Nanobody design against a TetR/AcrR family transcriptional regulator from Pseudomonadota

Target sequence: MEPADLLERCYPGRRSESKKHILRCALALFNEHGVEATTIDTIRAESEMSVGAIYHHFENKEGLVAALYMAALEDQARLREYYLSDISTTREWVYAMVNSYVDWVVSQPDWARFQYQARFAVAKSGF

Starting nanobody, numbered sequentially along the chain: QVQLQESGGGLVEAGGSLRLSCLGSGLFSSLRIMGWFRQAPGKEREFVASIRRRGDGTNYADSVKGRFTISRDNAKNTVYLQMSSLKPEDTAVYYCAGLDSFGNQVWGQGTQVTVSS

Structure prediction before any mutation:
Amino acid sequence: MEPADLLERCYPGRRSESKKHILRCALALFNEHGVEATTIDTIRAESEMSVGAIYHHFENKEGLVAALYMAALEDQARLREYYLSDISTTREWVYAMVNSYVDWVVSQPDWARFQYQARFAVAKSGF
Amino acid sequence: QVQLQESGGGLVEAGGSLRLSCLGSGLFSSLRIMGWFRQAPGKEREFVASIRRRGDGTNYADSVKGRFTISRDNAKNTVYLQMSSLKPEDTAVYYCAGLDSFGNQVWGQGTQVTVSS
């Protein structure tokens, strides 16, 4: 049985509960206020975790953003590999690539929104 | 960044065998799926075979099933295509491809396989 929640798939078990809790709070805040406007202190307050606990799992805000971004990419890759598991033509290969992404976005809208936002923020800062 | 280089192509008589190799450099372990495609003159590039990073989960085009075998040696950063019972219609440039976790495709430059009747 595959967990419905993305973070449960990426970090199974109770050992990662604090890490997952911090990431869930960060994702919600990033989606609500934007990555630039969200600080570690805001995440500390919302998660009710200490600053020390947050730094235990992540080095800084950039590390938190990277962890969420990589989790989303890994989950996309998981679904893509599933769609590519039974193909025999170039057309099927291309459709698996496209359809897995579309289906992922539909099934994970909060994560998709975060990814778009994170890419956009990096691009703006690089000008 | 990953670079792929094919080798092992050449001229072979119909019914013969040939083994293609695809050597990866850089972050080879980042390629979650590896595969072979081929393109004959005047035709579109077509899928031949694919294999997952763990060496399981192989796929083959119907035209090559039972004749071609894809395999992967992660310790050597290499993917192989063992071709047997070759036919003139297998003549093509064979390209190695990899698909990373980001969904990016990486391609080699190709190796010519020519099957004479």

All structures and binding outcomes here are predictions drawn from modeled complexes, not measurements.

1. The S29D, R53D, F102A variant's predicted binding fell far below that of the starting design, which served as the reference. Binder S29 in CDR1 and R53 in CDR2 had made no lasting target contact, whereas F102 in CDR3 had rested against target L73. The variant could not be placed reliably on the target, and this step alone could not apportion the blame.

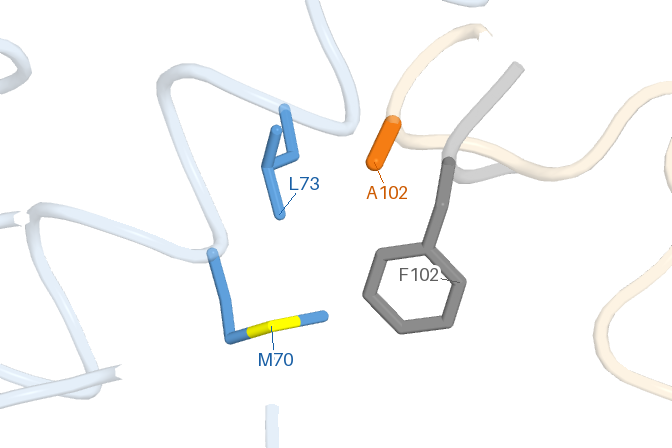
F102A near target M70 and L73, with the old side chain gray, the new one orange and target residues blue. Dashes in these pictures mark polar contacts in a single prediction; the text goes by what most predictions agree on, which may be fewer bonds.

2. After F102A alone, the binder showed a large loss in predicted affinity, again without a dependable model of the complex. Truncating the ring was therefore sufficient for the loss, which suggested that the starting design relied on its hydrophobic contact with target L73. The reference was unchanged.

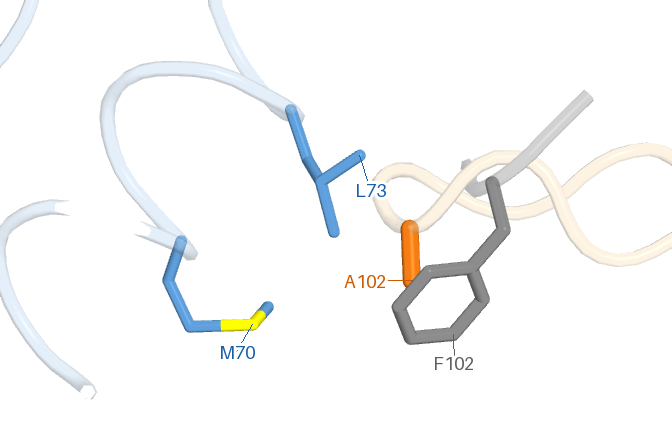
F102A beside target M70 and L73.

3. In the predictions, R32N, S50I and S101T appeared to boost binding, and this variant became the reference. In CDR2, I50 settled against target W93, which serine had only grazed. Binder position 32 gave up its salt bridges to target E74 and E81, and T101 traded a backbone hydrogen bond to target R80 for glancing contacts. Binder I33 lost its packing, but R52 paired with target E81, while N59 and D62 gained hydrogen bonds to the backbone of target S85 and S88, respectively. Covering the tryptophan with a nonpolar side chain was a plausible benefit, although no mutation was isolated.

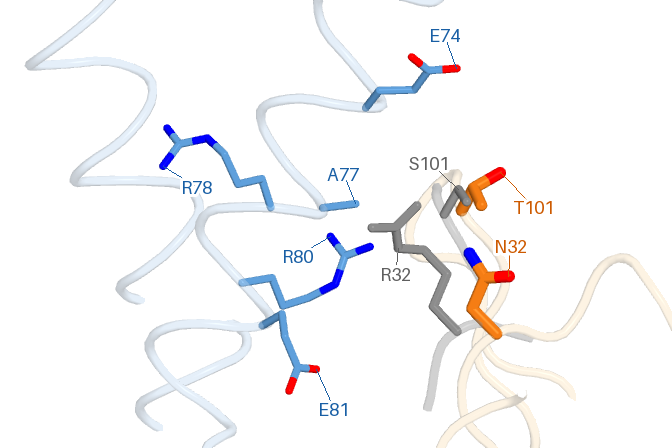
S101T and R32N among target E74, A77, R78, R80 and E81.

4. The R52H, T101Y variant underperformed the reference in predicted binding and was set aside. Binder R52 had formed a salt bridge with target E81 and a hydrogen bond to the L84 backbone; the shorter, largely neutral histidine merely lay against E81. The tyrosine only brushed target L73 and R80 despite its bulk. Either mutation could have been responsible.

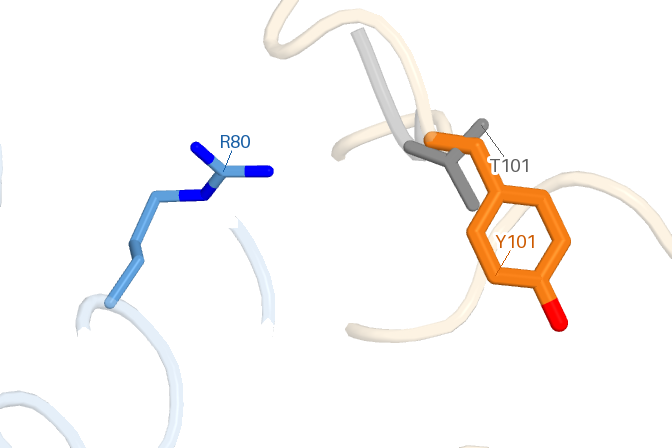
T101Y beside target R80.

5. After N32R, the binder showed approximate parity in predicted affinity, so the reference retained N32. The arginine recovered its salt bridges to target E74 and E81, but binder R52 lost its own to E81, and D62 lost its backbone bond to target S88. The arginines seemed to take turns at E81, so the gains may simply have offset the losses.

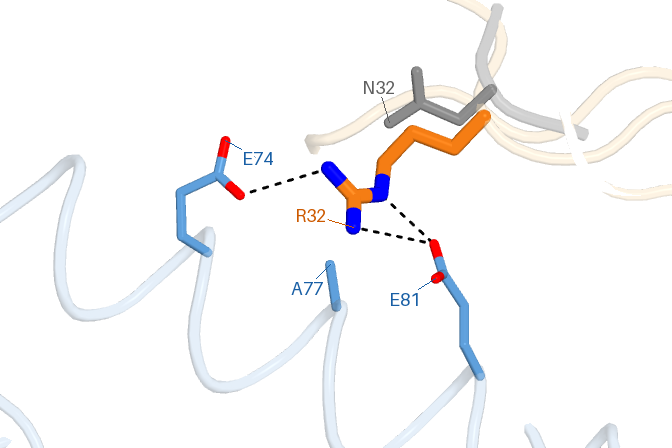
N32R facing target E74, A77 and E81.

6. In the models, F102A appeared to improve binding, and it entered the reference. The phenylalanine had contacted target M70 and L73, and alanine kept only L73. The neighboring binder residue T101, however, now fitted against target L73 and E74 and made a backbone hydrogen bond to R80. Removing the ring may have let CDR3 sit closer to the helix. The same mutation had been very damaging in step 2, so its value evidently depended on the changes acquired in step 3.

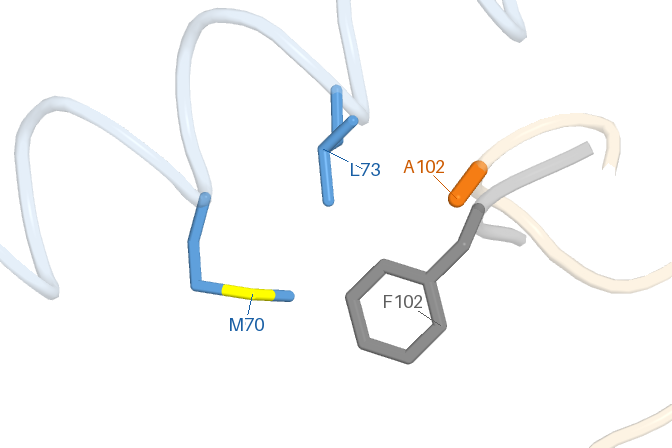
F102A alongside target M70 and L73.

7. The L99S, T101D variant's predicted binding lagged far behind the reference, which was kept. No trustworthy binding mode emerged. Binder L99 had lain against target M97, and T101 against L73 and E74. Serine removed a hydrophobic partner for the methionine, while aspartate brought negative charge toward a glutamate; either could explain the loss.

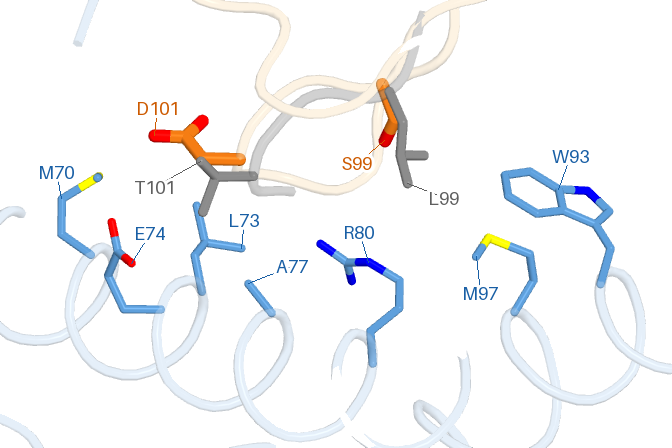
T101D and L99S laid onto the earlier design's pose, with target M70, L73, E74, A77, R80, W93 and M97.

8. After N32R and D56G, the binder showed a gain in predicted affinity, and both mutations were carried forward. R32 again bridged to target E74 and E81 and lay against A77. Binder I33 gained contact with E81, while R52 exchanged its salt bridge for a hydrogen bond to the target L84 backbone. Position 56 in CDR2 had no persistent contact as either residue, though glycine may have eased the loop or removed unfavorable charge. Since N32R had been neutral in step 5, the gain could have come from D56G, from arginine in the new A102 background, or from both.

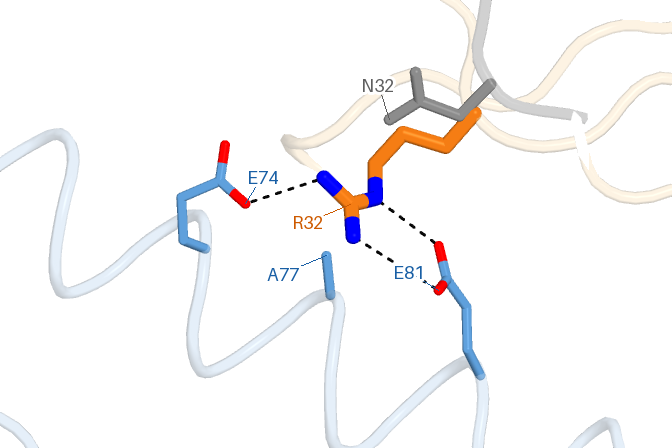
N32R with target E74, A77 and E81.

9. By the calculations, L99F, D100E and Q105V appeared to compromise binding severely, and none was kept. Binder F99 reached target W93 as well as M97, but I50 lost its hold on W93, as though displaced by the ring. E100 preserved the backbone hydrogen bond to target R80, and position 105 remained marginal. These modest contact changes did not fully explain so large a loss.

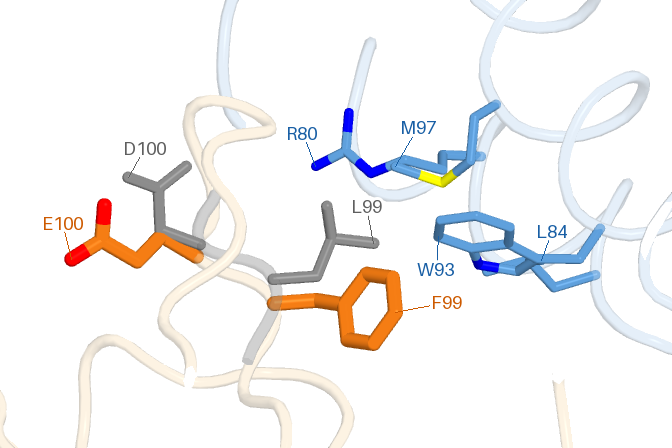
L99F and D100E near target R80, L84, W93 and M97.

10. The R32Q, Q105N variant's predicted binding fell short of the reference, which stayed in place. The uncharged Q32 made no lasting contact, forfeiting the salt bridges to target E74 and E81. Binder R52 took over at E81, while I33 lost its contact there. Because position 105 only skimmed the target before and after, the lost charge was the likelier, though unproven, cause.

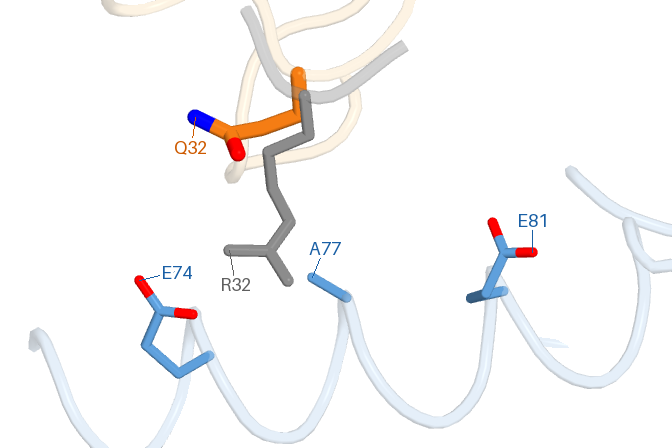
R32Q opposite target E74, A77 and E81.

11. After R32G, R52N and G103Y, the binder showed a steep loss in predicted affinity, leaving the reference unchanged. The complex could not be modeled with confidence. Both binder arginines that had alternated at target E81 were gone, and a large ring replaced a CDR3 glycine that had grazed target R80. Lost charge pairing and crowding were both credible explanations.

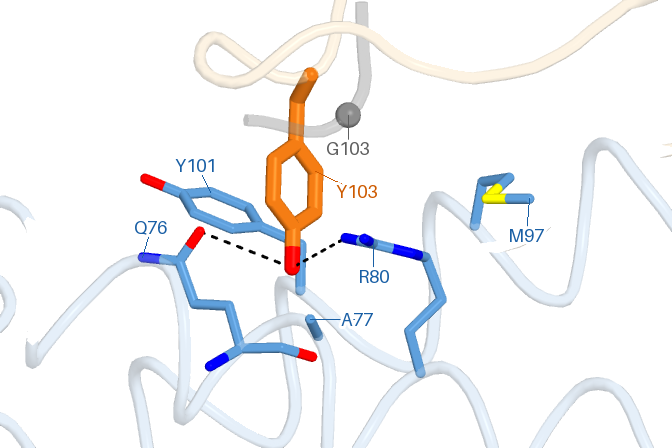
G103Y among target Q76, A77, R80, M97 and Y101.

12. In the predictions, I33T and L99E appeared to weaken binding greatly, and the variant, which had no reliable placement, was discarded. Binder I33 had leaned against target E81, and L99 against M97. Both mutations made a nonpolar contact residue polar, and burying a carboxylate beside methionine would probably have been costly.

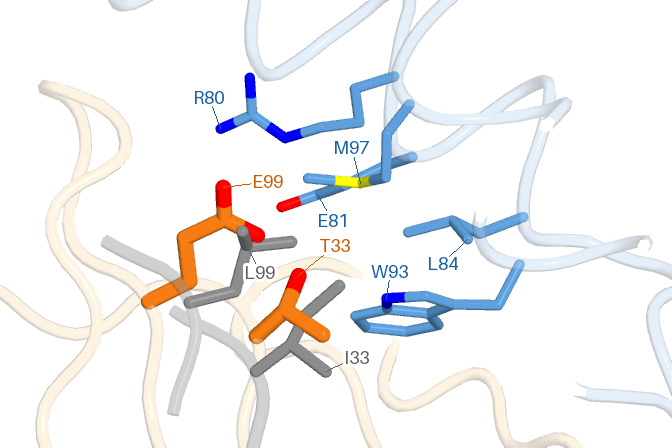
L99E and I33T near target R80, E81, L84, W93 and M97.

13. The R52M variant's predicted binding paralleled the reference, so arginine was retained. Methionine replaced the hydrogen bond to the target L84 backbone with side-chain packing against E81 and L84. With R32 present, binder position 52 apparently did not need a charge, and a long, flexible nonpolar side chain served about as well.

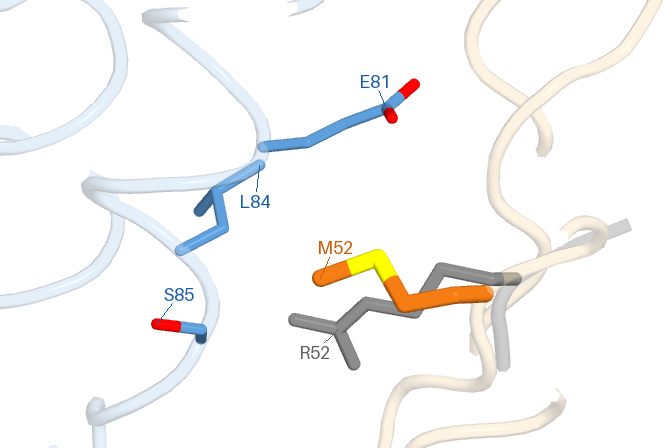
R52M beside target E81, L84 and S85.

14. After R32Y, T101D and Q105R, the binder showed a large loss in predicted affinity, with no credible arrangement on the target, and the reference stood. Tyrosine could not supply R32's salt bridges to target E74 and E81, and aspartate again placed an acid near E74. Together they may have turned attraction into repulsion. The effect of arginine at the peripheral binder position 105 could not be separated.

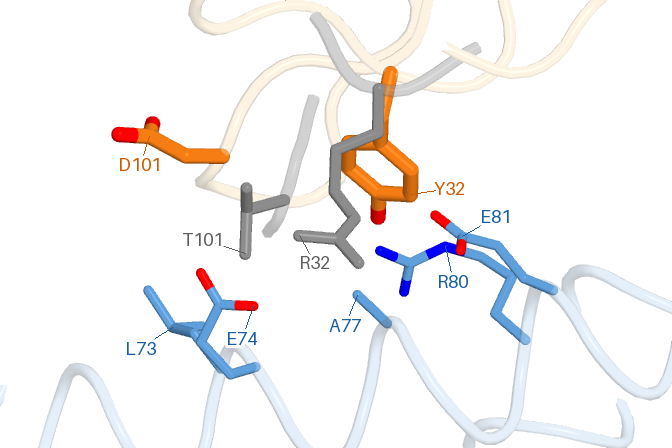
R32Y and T101D laid onto the earlier design's pose, with target L73, E74, A77, R80 and E81.

15. In the models, I33L, N59P and G103E appeared to impair binding severely; the binding mode was unresolved, and none was adopted. Binder N59 had rested against target I87 and hydrogen bonded to the backbone of L84, S85 and I87. Proline cannot donate such bonds, making it a natural suspect, although the reshaped side chain at 33 or the new acid at 103 might also have contributed.

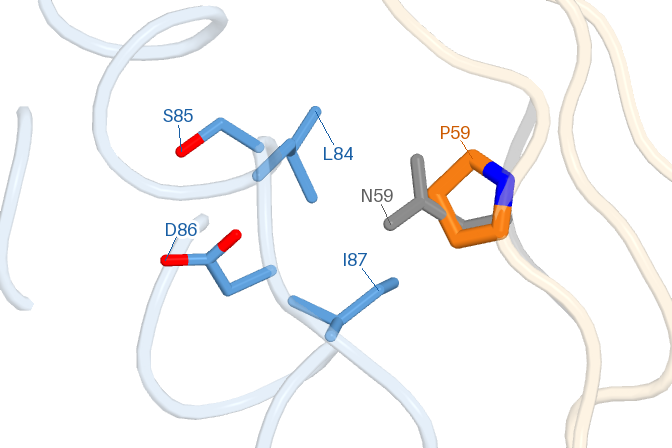
N59P laid onto the earlier design's pose, with target L84, S85, D86 and I87.

16. The I33E, N59L, T101E variant's predicted binding was far poorer than that of the reference, which was retained. No convincing complex was obtained. The binder's new glutamates occupied positions that had faced target E81 and E74, inviting repulsion, while leucine lacked the amide with which N59 had bonded to the target backbone. Any of these could have driven the loss.

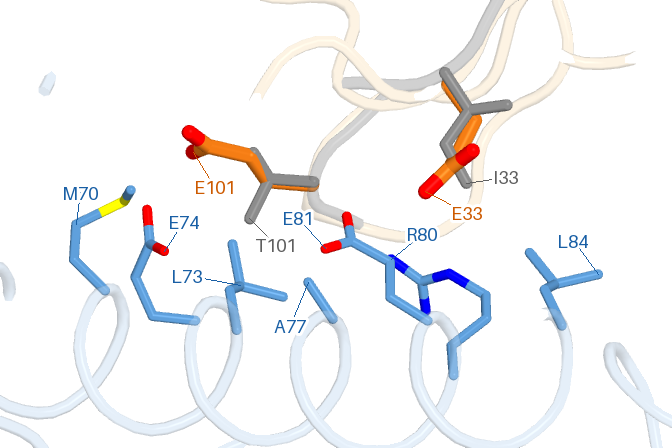
T101E and I33E laid onto the earlier design's pose, with target M70, L73, E74, A77, R80, E81 and L84.

17. After A102P, the binder showed near parity in predicted affinity, and alanine was kept. Proline maintained the contact with target L73, suggesting that this CDR3 position could accept another compact nonpolar residue, even one that restricts the backbone.

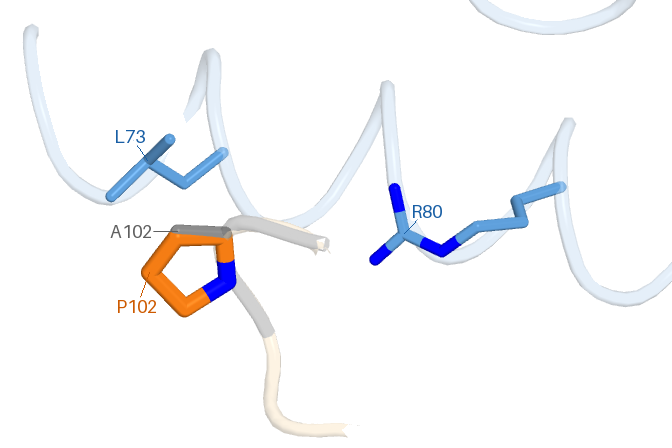
A102P next to target L73 and R80.

The best design was the reference established in step 8. It differed from the start by S50I, D56G, S101T and F102A, with R32 removed and later restored. It had a confidently modeled interface and far better predicted binding than the starting nanobody.

Final sequence: QVQLQESGGGLVEAGGSLRLSCLGSGLFSSLRIMGWFRQAPGKEREFVAIIRRRGGGTNYADSVKGRFTISRDNAKNTVYLQMSSLKPEDTAVYYCAGLDTAGNQVWGQGTQVTVSS

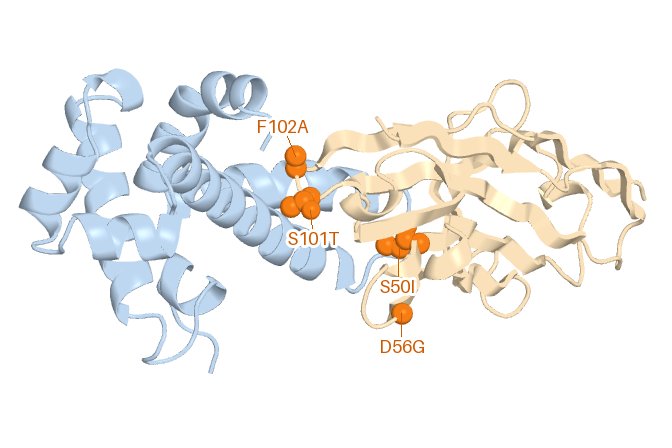
The whole final complex, with the target pale blue, the binder pale orange and side chains that differ from the start as orange spheres.

For this target, the predictions favored nonpolar cover for W93 and M97, supplied by binder F37, I50 and L99. The target stretch from L84 to T90 was held by packing from binder F47 and by hydrogen bonds to the backbone, notably from the amide of N59 and from D62. The acidic pair E74 and E81 suited an arginine at binder position 32, with I33 alongside, although that arginine brought no clear gain in the one step that added it alone. Position 52 accepted arginine or methionine. Against target L73 and R80, the models favored a compact CDR3, with backbone hydrogen bonds from D100 and T101 and alanine or proline at 102. Removing the ring at 102 helped only after the mutations of step 3.

The predictions disfavored acids at binder positions 33 and 101, polar or bulkier replacements for L99, loss of the N59 amide, larger residues at G103, and removal of both R32 and R52. Each of these was tested only alongside other mutations, so they remain inferences about what to avoid.